Student: The target is the NIPSNAP domain-containing protein from Deltaproteobacteria bacterium RBG_16_71_12.

Target sequence: MYLITRTATLKNASITPKALGWAKEIAGYVNKNYPGFDVQVGLEMFGHARVHWSYSAPTLEKLETANAKLIQDQKYWAMIETAKEFWVDGSLKDTIVMVVP

Starting antibody Fv, numbered sequentially along each chain: VH: QVQLKESGPDLVQPSQTLSLTCTVSGFPVKKFYIHWVRQPPGKGLEWVGTLDFYGSTSYNSALKSRLSISRDTSKNQVFLKLSSLETEDTAMYYCTRVLGFFFVLLAMAYWGQGTSVTVSS VL: DIQMTQTTSSLSASLGDRVTFSCRASQDIENYLNWYQQKPDGTVKLLIFYASLLHSGVPSRFSGSGSGTDYSLTIANLEQEDFATYFCQQDDDYPLTFGSGTKLEIK

In silico complex, binder last:
Amino acid sequence: MYLITRTATLKNASITPKALGWAKEIAGYVNKNYPGFDVQVGLEMFGHARVHWSYSAPTLEKLETANAKLIQDQKYWAMIETAKEFWVDGSLKDTIVMVVP
Amino acid sequence: QVQLKESGPDLVQPSQTLSLTCTVSGFPVKKFYIHWVRQPPGKGLEWVGTLDFYGSTSYNSALKSRLSISRDTSKNQVFLKLSSLETEDTAMYYCTRVLGFFFVLLAMAYWGQGTSVTVSS
Amino acid sequence: DIQMTQTTSSLSASLGDRVTFSCRASQDIENYLNWYQQKPDGTVKLLIFYASLLHSGVPSRFSGSGSGTDYSLTIANLEQEDFATYFCQQDDDYPLTFGSGTKLEIK
Repeated sequence: MYLITRTATLKNASITPKALGWAKEIAGYVNKNYPGFDVQVGLEMFGHARVHWSYSAPTLEKLETANAKLIQDQKYWAMIETAKEFWVDGSLKDTIVMVVP
Repeated sequence: QVQLKESGPDLVQPSQTLSLTCTVSGFPVKKFYIHWVRQPPGKGLEWVGTLDFYGSTSYNSALKSRLSISRDTSKNQVFLKLSSLETEDTAMYYCTRVLGFFFVLLAMAYWGQGTSVTVSS
Repeated sequence: DIQMTQTTSSLSASLGDRVTFSCRASQDIENYLNWYQQKPDGTVKLLIFYASLLHSGVPSRFSGSGSGTDYSLTIANLEQEDFATYFCQQDDDYPLTFGSGTKLEIK
């Protein structure tokens, strides 16, 4: 079991409502079309202006299989392309934790 | 099958501009981060720069004033331009692709064979 | 900038041995550490990413460990194809930086 969090830093305060709306929309799309990950969206409350997408997978191979399908998903990539102005360039980062049985 | 191939001149003169092309196949270049990495003869690997899937760039600070990385997504190509060449720019130049979208966006999972560039009078 | 240090420039070992490569970062890099193999012909392959995760197709005799500033790559049951140079590289922050590499020579 792996816990994965993707974070990105909000570019400024004025785009925050649009960025959160988009973050929820893309998480909802993934949850509907790629079931099993249960992607949740969070906003850091203090110290950092970051949005989190948190999810889990039983194996890294399952993540890789889903990623291969997602690369070919034109609707997903159309949503990604609309989000360029929400995030500080270079702020996208993944954190991966292996759950200890 | 994921492949990357670097091409360009093997010999250039100081003060000229180096132009390299990375031609990729097996994946759409617009959906992945691409790195350029170089290795001077007998030395270690040095990161040159990165192009993200939005087309934004991050550059090695020592090279930033002379460096331009760009792409043509319709041709599945990435370009490196390095101006005001010095003999220290002599190196093997590699283009690389990251693992994928979901995690560890920056690890260099796939490498081209490299192209040798000599900067000499 | 985050400096990556591989203090050992070369190691010698015999076939079947266990070898360990060390890498130190100038600051905590939170497991954002990758290991690469470069063969003598210049071919480079990713071995380990995120400190300890094995890249697809890499033999299980390779393993990565460490945290914070100190990281290691281990090869168990050394084989002839393992004769190569090994680089660590951090991807915690830009600019991305490599260690100077450790060359493995088979006795």

Tutor: Every structure and binding outcome here is a computer prediction, with no laboratory measurement behind it.

Student: The first mutant combines heavy-chain K30D and K31N. Lys30 forms a salt bridge with the target's Glu81, while Lys31 lies against Ile71 and Trp77 and hydrogen-bonds to the Ile71 backbone. What happens?

Tutor: It ranks far worse, so the starting design remains the incumbent. No reliable binding pose emerges. Aspartate may repel Glu81, and asparagine may be too short to replace lysine's packing, but their effects cannot be separated.

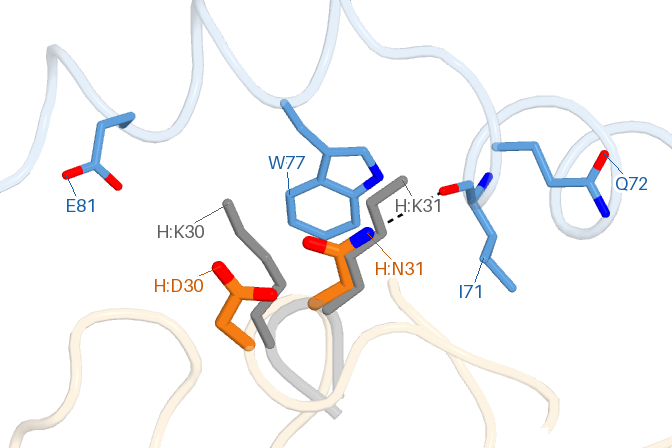
Heavy-chain K30D and K31N near target Ile71, Gln72, Trp77 and Glu81, with old side chains gray, new ones orange and target residues blue. Dashes in these pictures mark polar contacts in a single prediction; the text counts only contacts that most of the models share.

Student: What about heavy-chain Y54W with F103I? Tyr54 touches target Ile80 and Lys84 and hydrogen-bonds to the Ile80 backbone. Phe103 contacts target Leu63 and Ile96.

Tutor: The modelled interaction gets stronger, and both substitutions are carried forward. Trp54 keeps tyrosine's contacts and adds Ala83 and Trp87. Ile103 retains Leu63 and makes a backbone hydrogen bond to target Asp94. The larger ring plausibly buries more nonpolar surface, though either substitution could contribute.

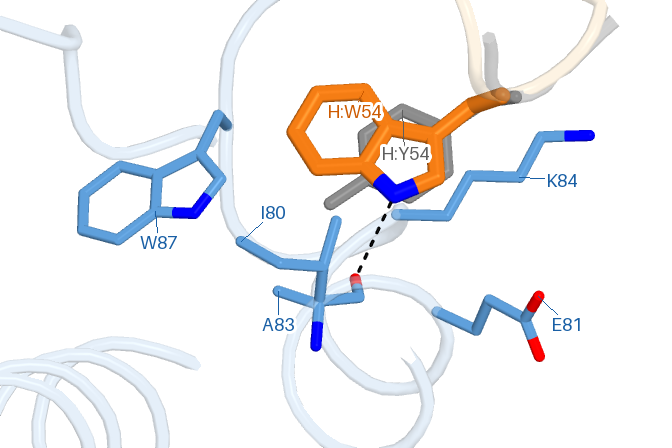
Heavy-chain Y54W beside target Ile80, Ala83, Lys84 and Trp87.

Student: Heavy-chain Ser58, in CDR-H2, has no consistent contact with the target. How does S58M fare?

Tutor: It is predicted to be beneficial and joins the incumbent. Met58 rests on the target loop at Asp89 and Gly90, probably because its long, flexible side chain spans a gap that serine cannot. The gain comes despite heavy-chain Asp52 now sitting near the similarly charged Asp89.

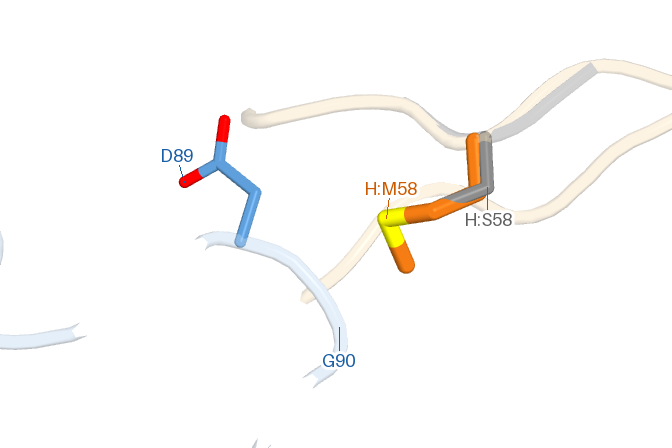
Heavy-chain S58M with target Asp89 and Gly90.

Student: In CDR-H3, heavy-chain Gly100 grazes target Asn67, and Leu105 packs against target Asp94. What do G100A and L105R do together?

Tutor: They are predicted to weaken binding, and neither is kept. Ala100 has no lasting contact, Arg105 only brushes Lys93 and Asp94, and heavy-chain Phe102 loses target Tyr55 and Leu70. The pair seems to disturb the loop's packing, with no salt bridge to compensate.

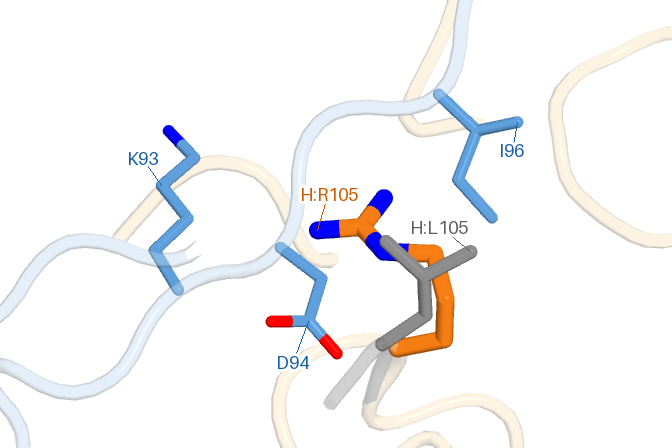
Heavy-chain L105R near target Lys93, Asp94 and Ile96.

Student: Heavy-chain Val104 makes a backbone hydrogen bond to target Asp94. And V104F?

Tutor: The predicted effect is neutral, so valine stays. Phe104 bonds to Asp94 backbone to backbone and covers target Leu92, but heavy-chain Trp54 loses its own contact with Leu92. The ring may largely be trading one contact for another.

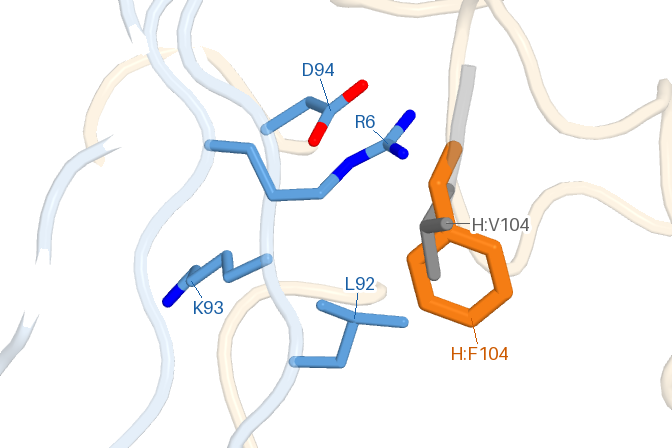
Heavy-chain V104F among target Arg6, Leu92, Lys93 and Asp94.

Student: Next come heavy-chain I103Q and light-chain D91S. In the incumbent, Ile103 touches target Leu63 and Ile96, while Asp91 has no regular target contact.

Tutor: This mutant ranks better and becomes the incumbent. Gln103 only skims target Trp77, and Ser91 still makes no steady contact. However, heavy-chain Phe102 leaves target Tyr55 and Leu70 for Ile4, Leu60 and Ile96. The benefit may be indirect, with the loop settling its aromatic ring into that hydrophobic patch. Neither substitution can be credited alone.

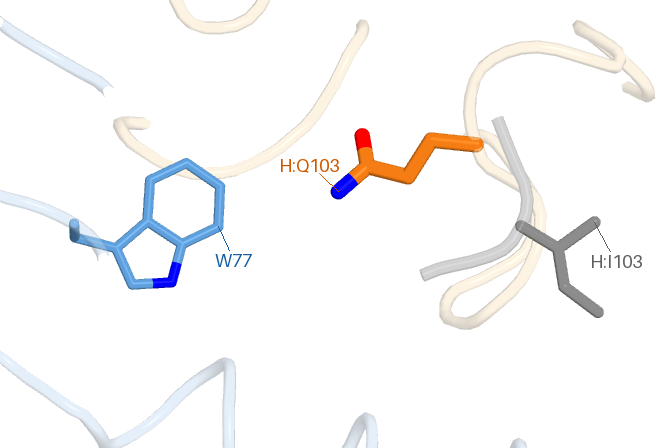
Heavy-chain I103Q near target Trp77, with the old binder superimposed on the new pose.

Student: How about heavy-chain S56Y with G100E? Ser56 lightly touches target Lys84 and Asp89, and the Gly100 backbone now hydrogen-bonds to target Asn67.

Tutor: The ranking hardly moves, and the incumbent stands. Tyr56 packs against Lys84 and Asp89 and hydrogen-bonds to Glu85, while Glu100 preserves the backbone bond. Heavy-chain Lys30 loses its salt bridge to Glu81, so gains and losses may cancel. Evidently position 100 need not be glycine.

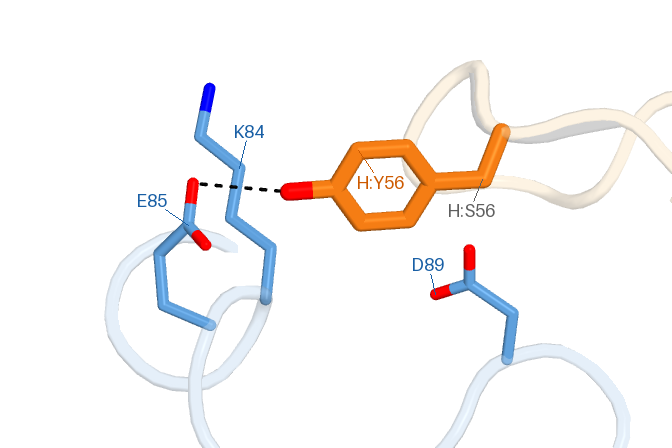
Heavy-chain S56Y beside target Lys84, Glu85 and Asp89.

Student: Consider heavy-chain F102Y with light-chain Y50I. Phe102 contacts target Ile4, Leu60, Leu63, Asp94 and Ile96. Tyr50 lies on Ile96 and hydrogen-bonds to its backbone.

Tutor: The modelled interaction gets weaker, so both are dropped. Tyr102 touches just Glu64 and Ile96, Ile50 scarcely reaches Ile96, and heavy-chain Gly100 loses its bond to Asn67. A hydroxyl may be hard to bury in the hydrophobic patch, and isoleucine lacks an aromatic ring's reach. Either could matter.

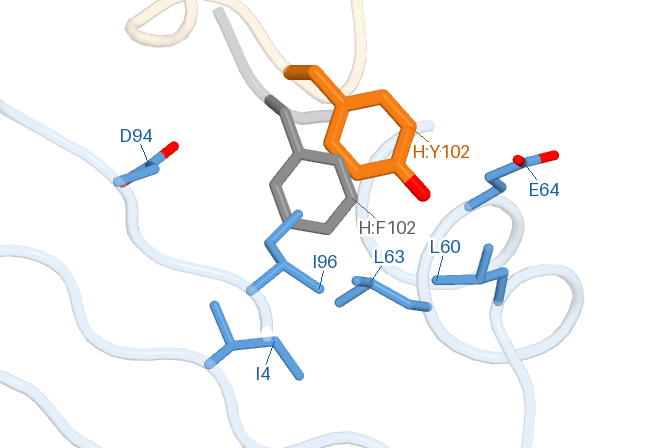
Heavy-chain F102Y with target Ile4, Leu60, Leu63, Glu64, Asp94 and Ile96.

Student: Light-chain Tyr32 leans on target Lys93 and hydrogen-bonds to Thr95 and the Asp94 backbone. What does Y32R do?

Tutor: It ranks about level with the incumbent and is not adopted. Arg32 reproduces all those contacts, although it puts a positive charge near Lys93. Its long chain and hydrogen-bond donors apparently substitute for tyrosine's ring and hydroxyl.

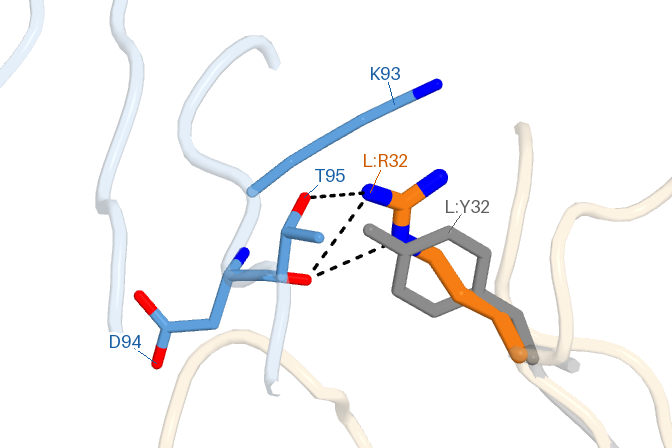
Light-chain Y32R against target Lys93, Asp94 and Thr95.

Student: And light-chain Y32H, replacing that same tyrosine on the Lys93 to Thr95 strand?

Tutor: This is also predicted to be neutral, and tyrosine remains. His32 keeps the Lys93 packing and the Asp94 bond but misses Thr95. The Thr95 bond therefore looks dispensable, and all three side chains share the other two contacts.

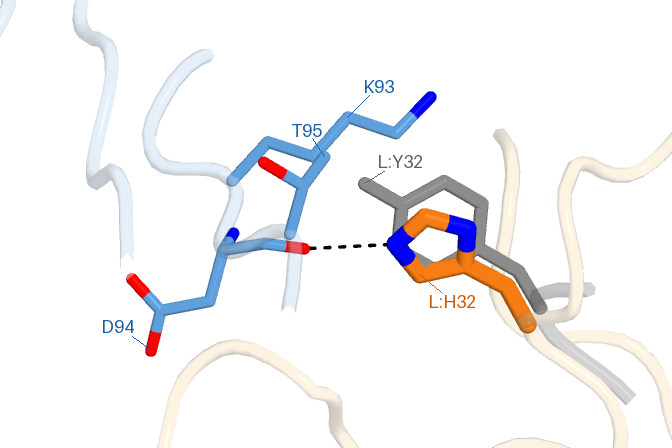
Light-chain Y32H against target Lys93, Asp94 and Thr95.

Student: What of heavy-chain Y33R with L105F? Tyr33 makes a glancing contact with target Leu92, and Leu105 sits against target Asp94.

Tutor: The predicted effect is strongly negative, and the incumbent is retained. The binder shifts, placing Phe105 on target Leu63, Glu64 and Asn67, while Arg33 still only grazes Leu92. Heavy-chain Trp54 loses Leu92, and Gly100 loses its Asn67 bond. The bulkier ring or the added charge may not fit the earlier pose. Both mutants that replace Leu105 rank worse, but each carries a second substitution.

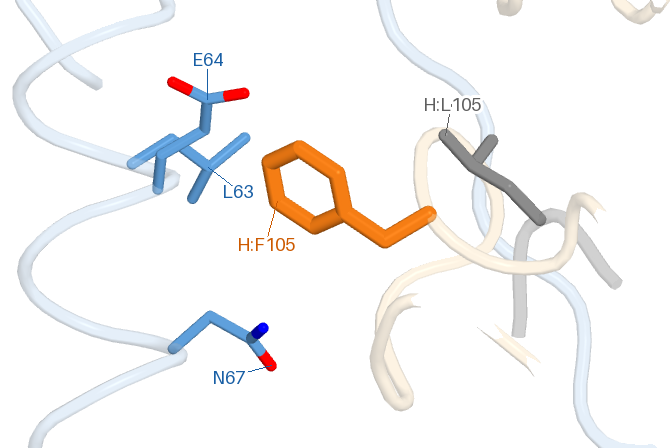
Heavy-chain L105F near target Leu63, Glu64 and Asn67, with the old binder superimposed on the new pose.

Student: Now heavy-chain S56T and light-chain Y50W. Ser56 brushes target Lys84 and Asp89, and Tyr50 has its packing and hydrogen bond at target Ile96.

Tutor: Predicted binding is essentially unchanged, so neither is kept. Thr56 contacts Asp89. Trp50 preserves both Ile96 interactions and adds Thr95, while light-chain Tyr32 loses its Thr95 bond. There seems to be room for a larger ring, without a clear reward.

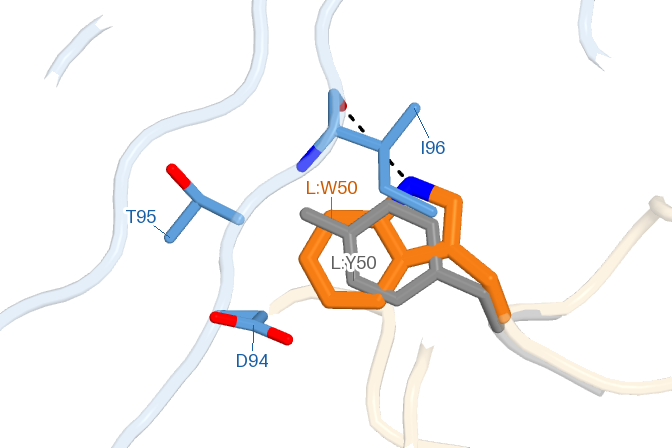
Light-chain Y50W beside target Asp94, Thr95 and Ile96.

Student: What if light-chain Y50F accompanies L53F? Tyr50 meets target Ile96 as before, and Leu53 touches target Leu60.

Tutor: The mutant ranks about the same, leaving the incumbent in place. Phe50 packs on Ile96 without the hydrogen bond, and Phe53 spreads across Tyr2, Leu60 and Ile96. Aromatic packing may matter more than the hydroxyl at position 50, although Phe53 and new CDR-H3 backbone bonds to Asp94 could mask a loss.

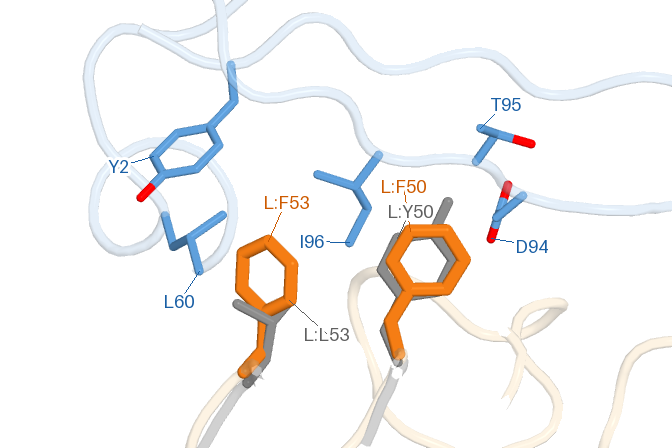
Light-chain Y50F and L53F with target Tyr2, Leu60, Asp94, Thr95 and Ile96.

Student: Heavy-chain Phe32 rests on target Ile71, and Met58 on target Asp89 and Gly90. How do F32E and M58F fare?

Tutor: They are predicted to be deleterious and are discarded. Glu32 makes no stable contact, though heavy-chain Phe27 now touches Ile71. Phe58 keeps methionine's partners, but light-chain Tyr94 loses Gly90. A carboxylate is a poor match for isoleucine, which could explain the decline, but so could crowding by Phe58.

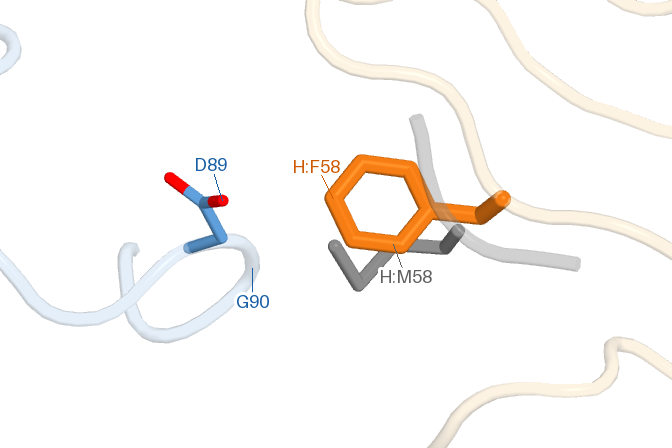
Heavy-chain M58F beside target Asp89 and Gly90.

Student: What about heavy-chain K31Y alone? Lys31 packs against target Ile71 and Trp77 and bonds to the Ile71 backbone.

Tutor: There is no appreciable predicted change, and lysine stays. Tyr31 keeps only the Trp77 contact. This suggests that neither the charge nor the hydrogen bond is essential when a large side chain still covers Trp77.

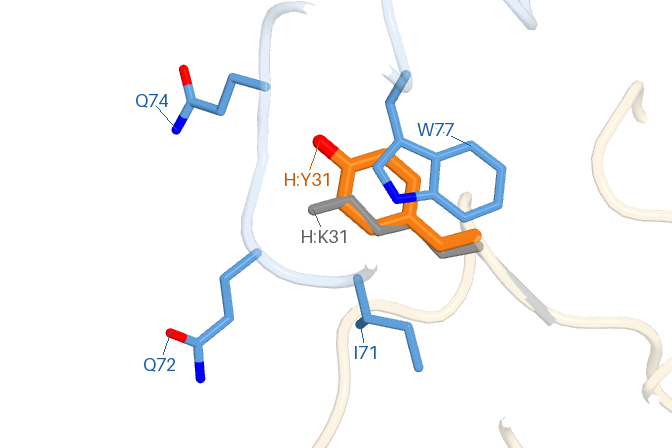
Heavy-chain K31Y near target Ile71, Gln72, Gln74 and Trp77.

Student: Which design is best overall?

Tutor: The one with heavy-chain Y54W, S58M and F103Q, the last reached through isoleucine, plus light-chain D91S. It ranks far better than the start, and its interface is predicted with confidence.

Final sequence: VH: QVQLKESGPDLVQPSQTLSLTCTVSGFPVKKFYIHWVRQPPGKGLEWVGTLDFWGSTMYNSALKSRLSISRDTSKNQVFLKLSSLETEDTAMYYCTRVLGFFQVLLAMAYWGQGTSVTVSS VL: DIQMTQTTSSLSASLGDRVTFSCRASQDIENYLNWYQQKPDGTVKLLIFYASLLHSGVPSRFSGSGSGTDYSLTIANLEQEDFATYFCQQSDDYPLTFGSGTKLEIK

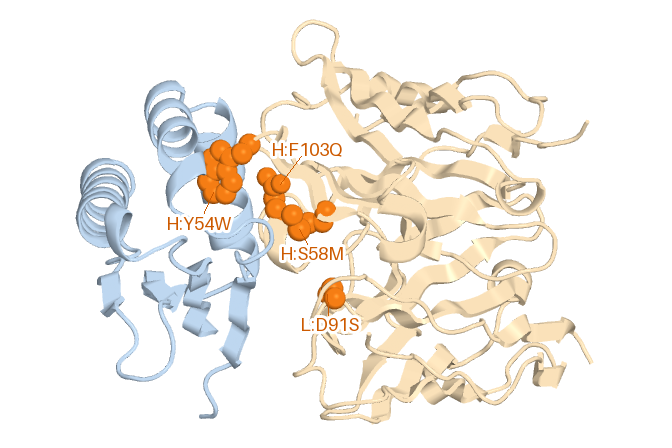
The final complex, with the target pale blue, the binder pale orange and side chains that differ from the start as orange spheres.

Student: So what does this target want from a binder?

Tutor: The predictions favor nonpolar packing across several patches. On the heavy chain, that means Phe102 against target Ile4, Leu60, Leu63 and Ile96, with Phe101 on the adjacent helix. It also means Phe32 on Ile71, Phe53 on Trp77 and Ile80, and a large ring at 54 reaching Ala83 and Trp87. Methionine at 58, covering Asp89 and Gly90, is the one predicted gain traced to a single substitution. Position 103 can be polar, and 31, 56, 100 and 104 tolerate the larger side chains seen in neutral mutants.

Along the target's Lys93 to Ile96 strand, the models favor an aromatic at light-chain 50 and a residue at light-chain 32 that can both pack and hydrogen-bond. Light-chain Asp92 adds a salt bridge to Lys93.

The predictions argue for caution with acidic residues at heavy-chain 30 or 32, arginine at 33, a hydroxyl at 102, replacements for Leu105, and isoleucine at light-chain 50. Each of those warnings comes from a double mutant, so the individual blame remains uncertain.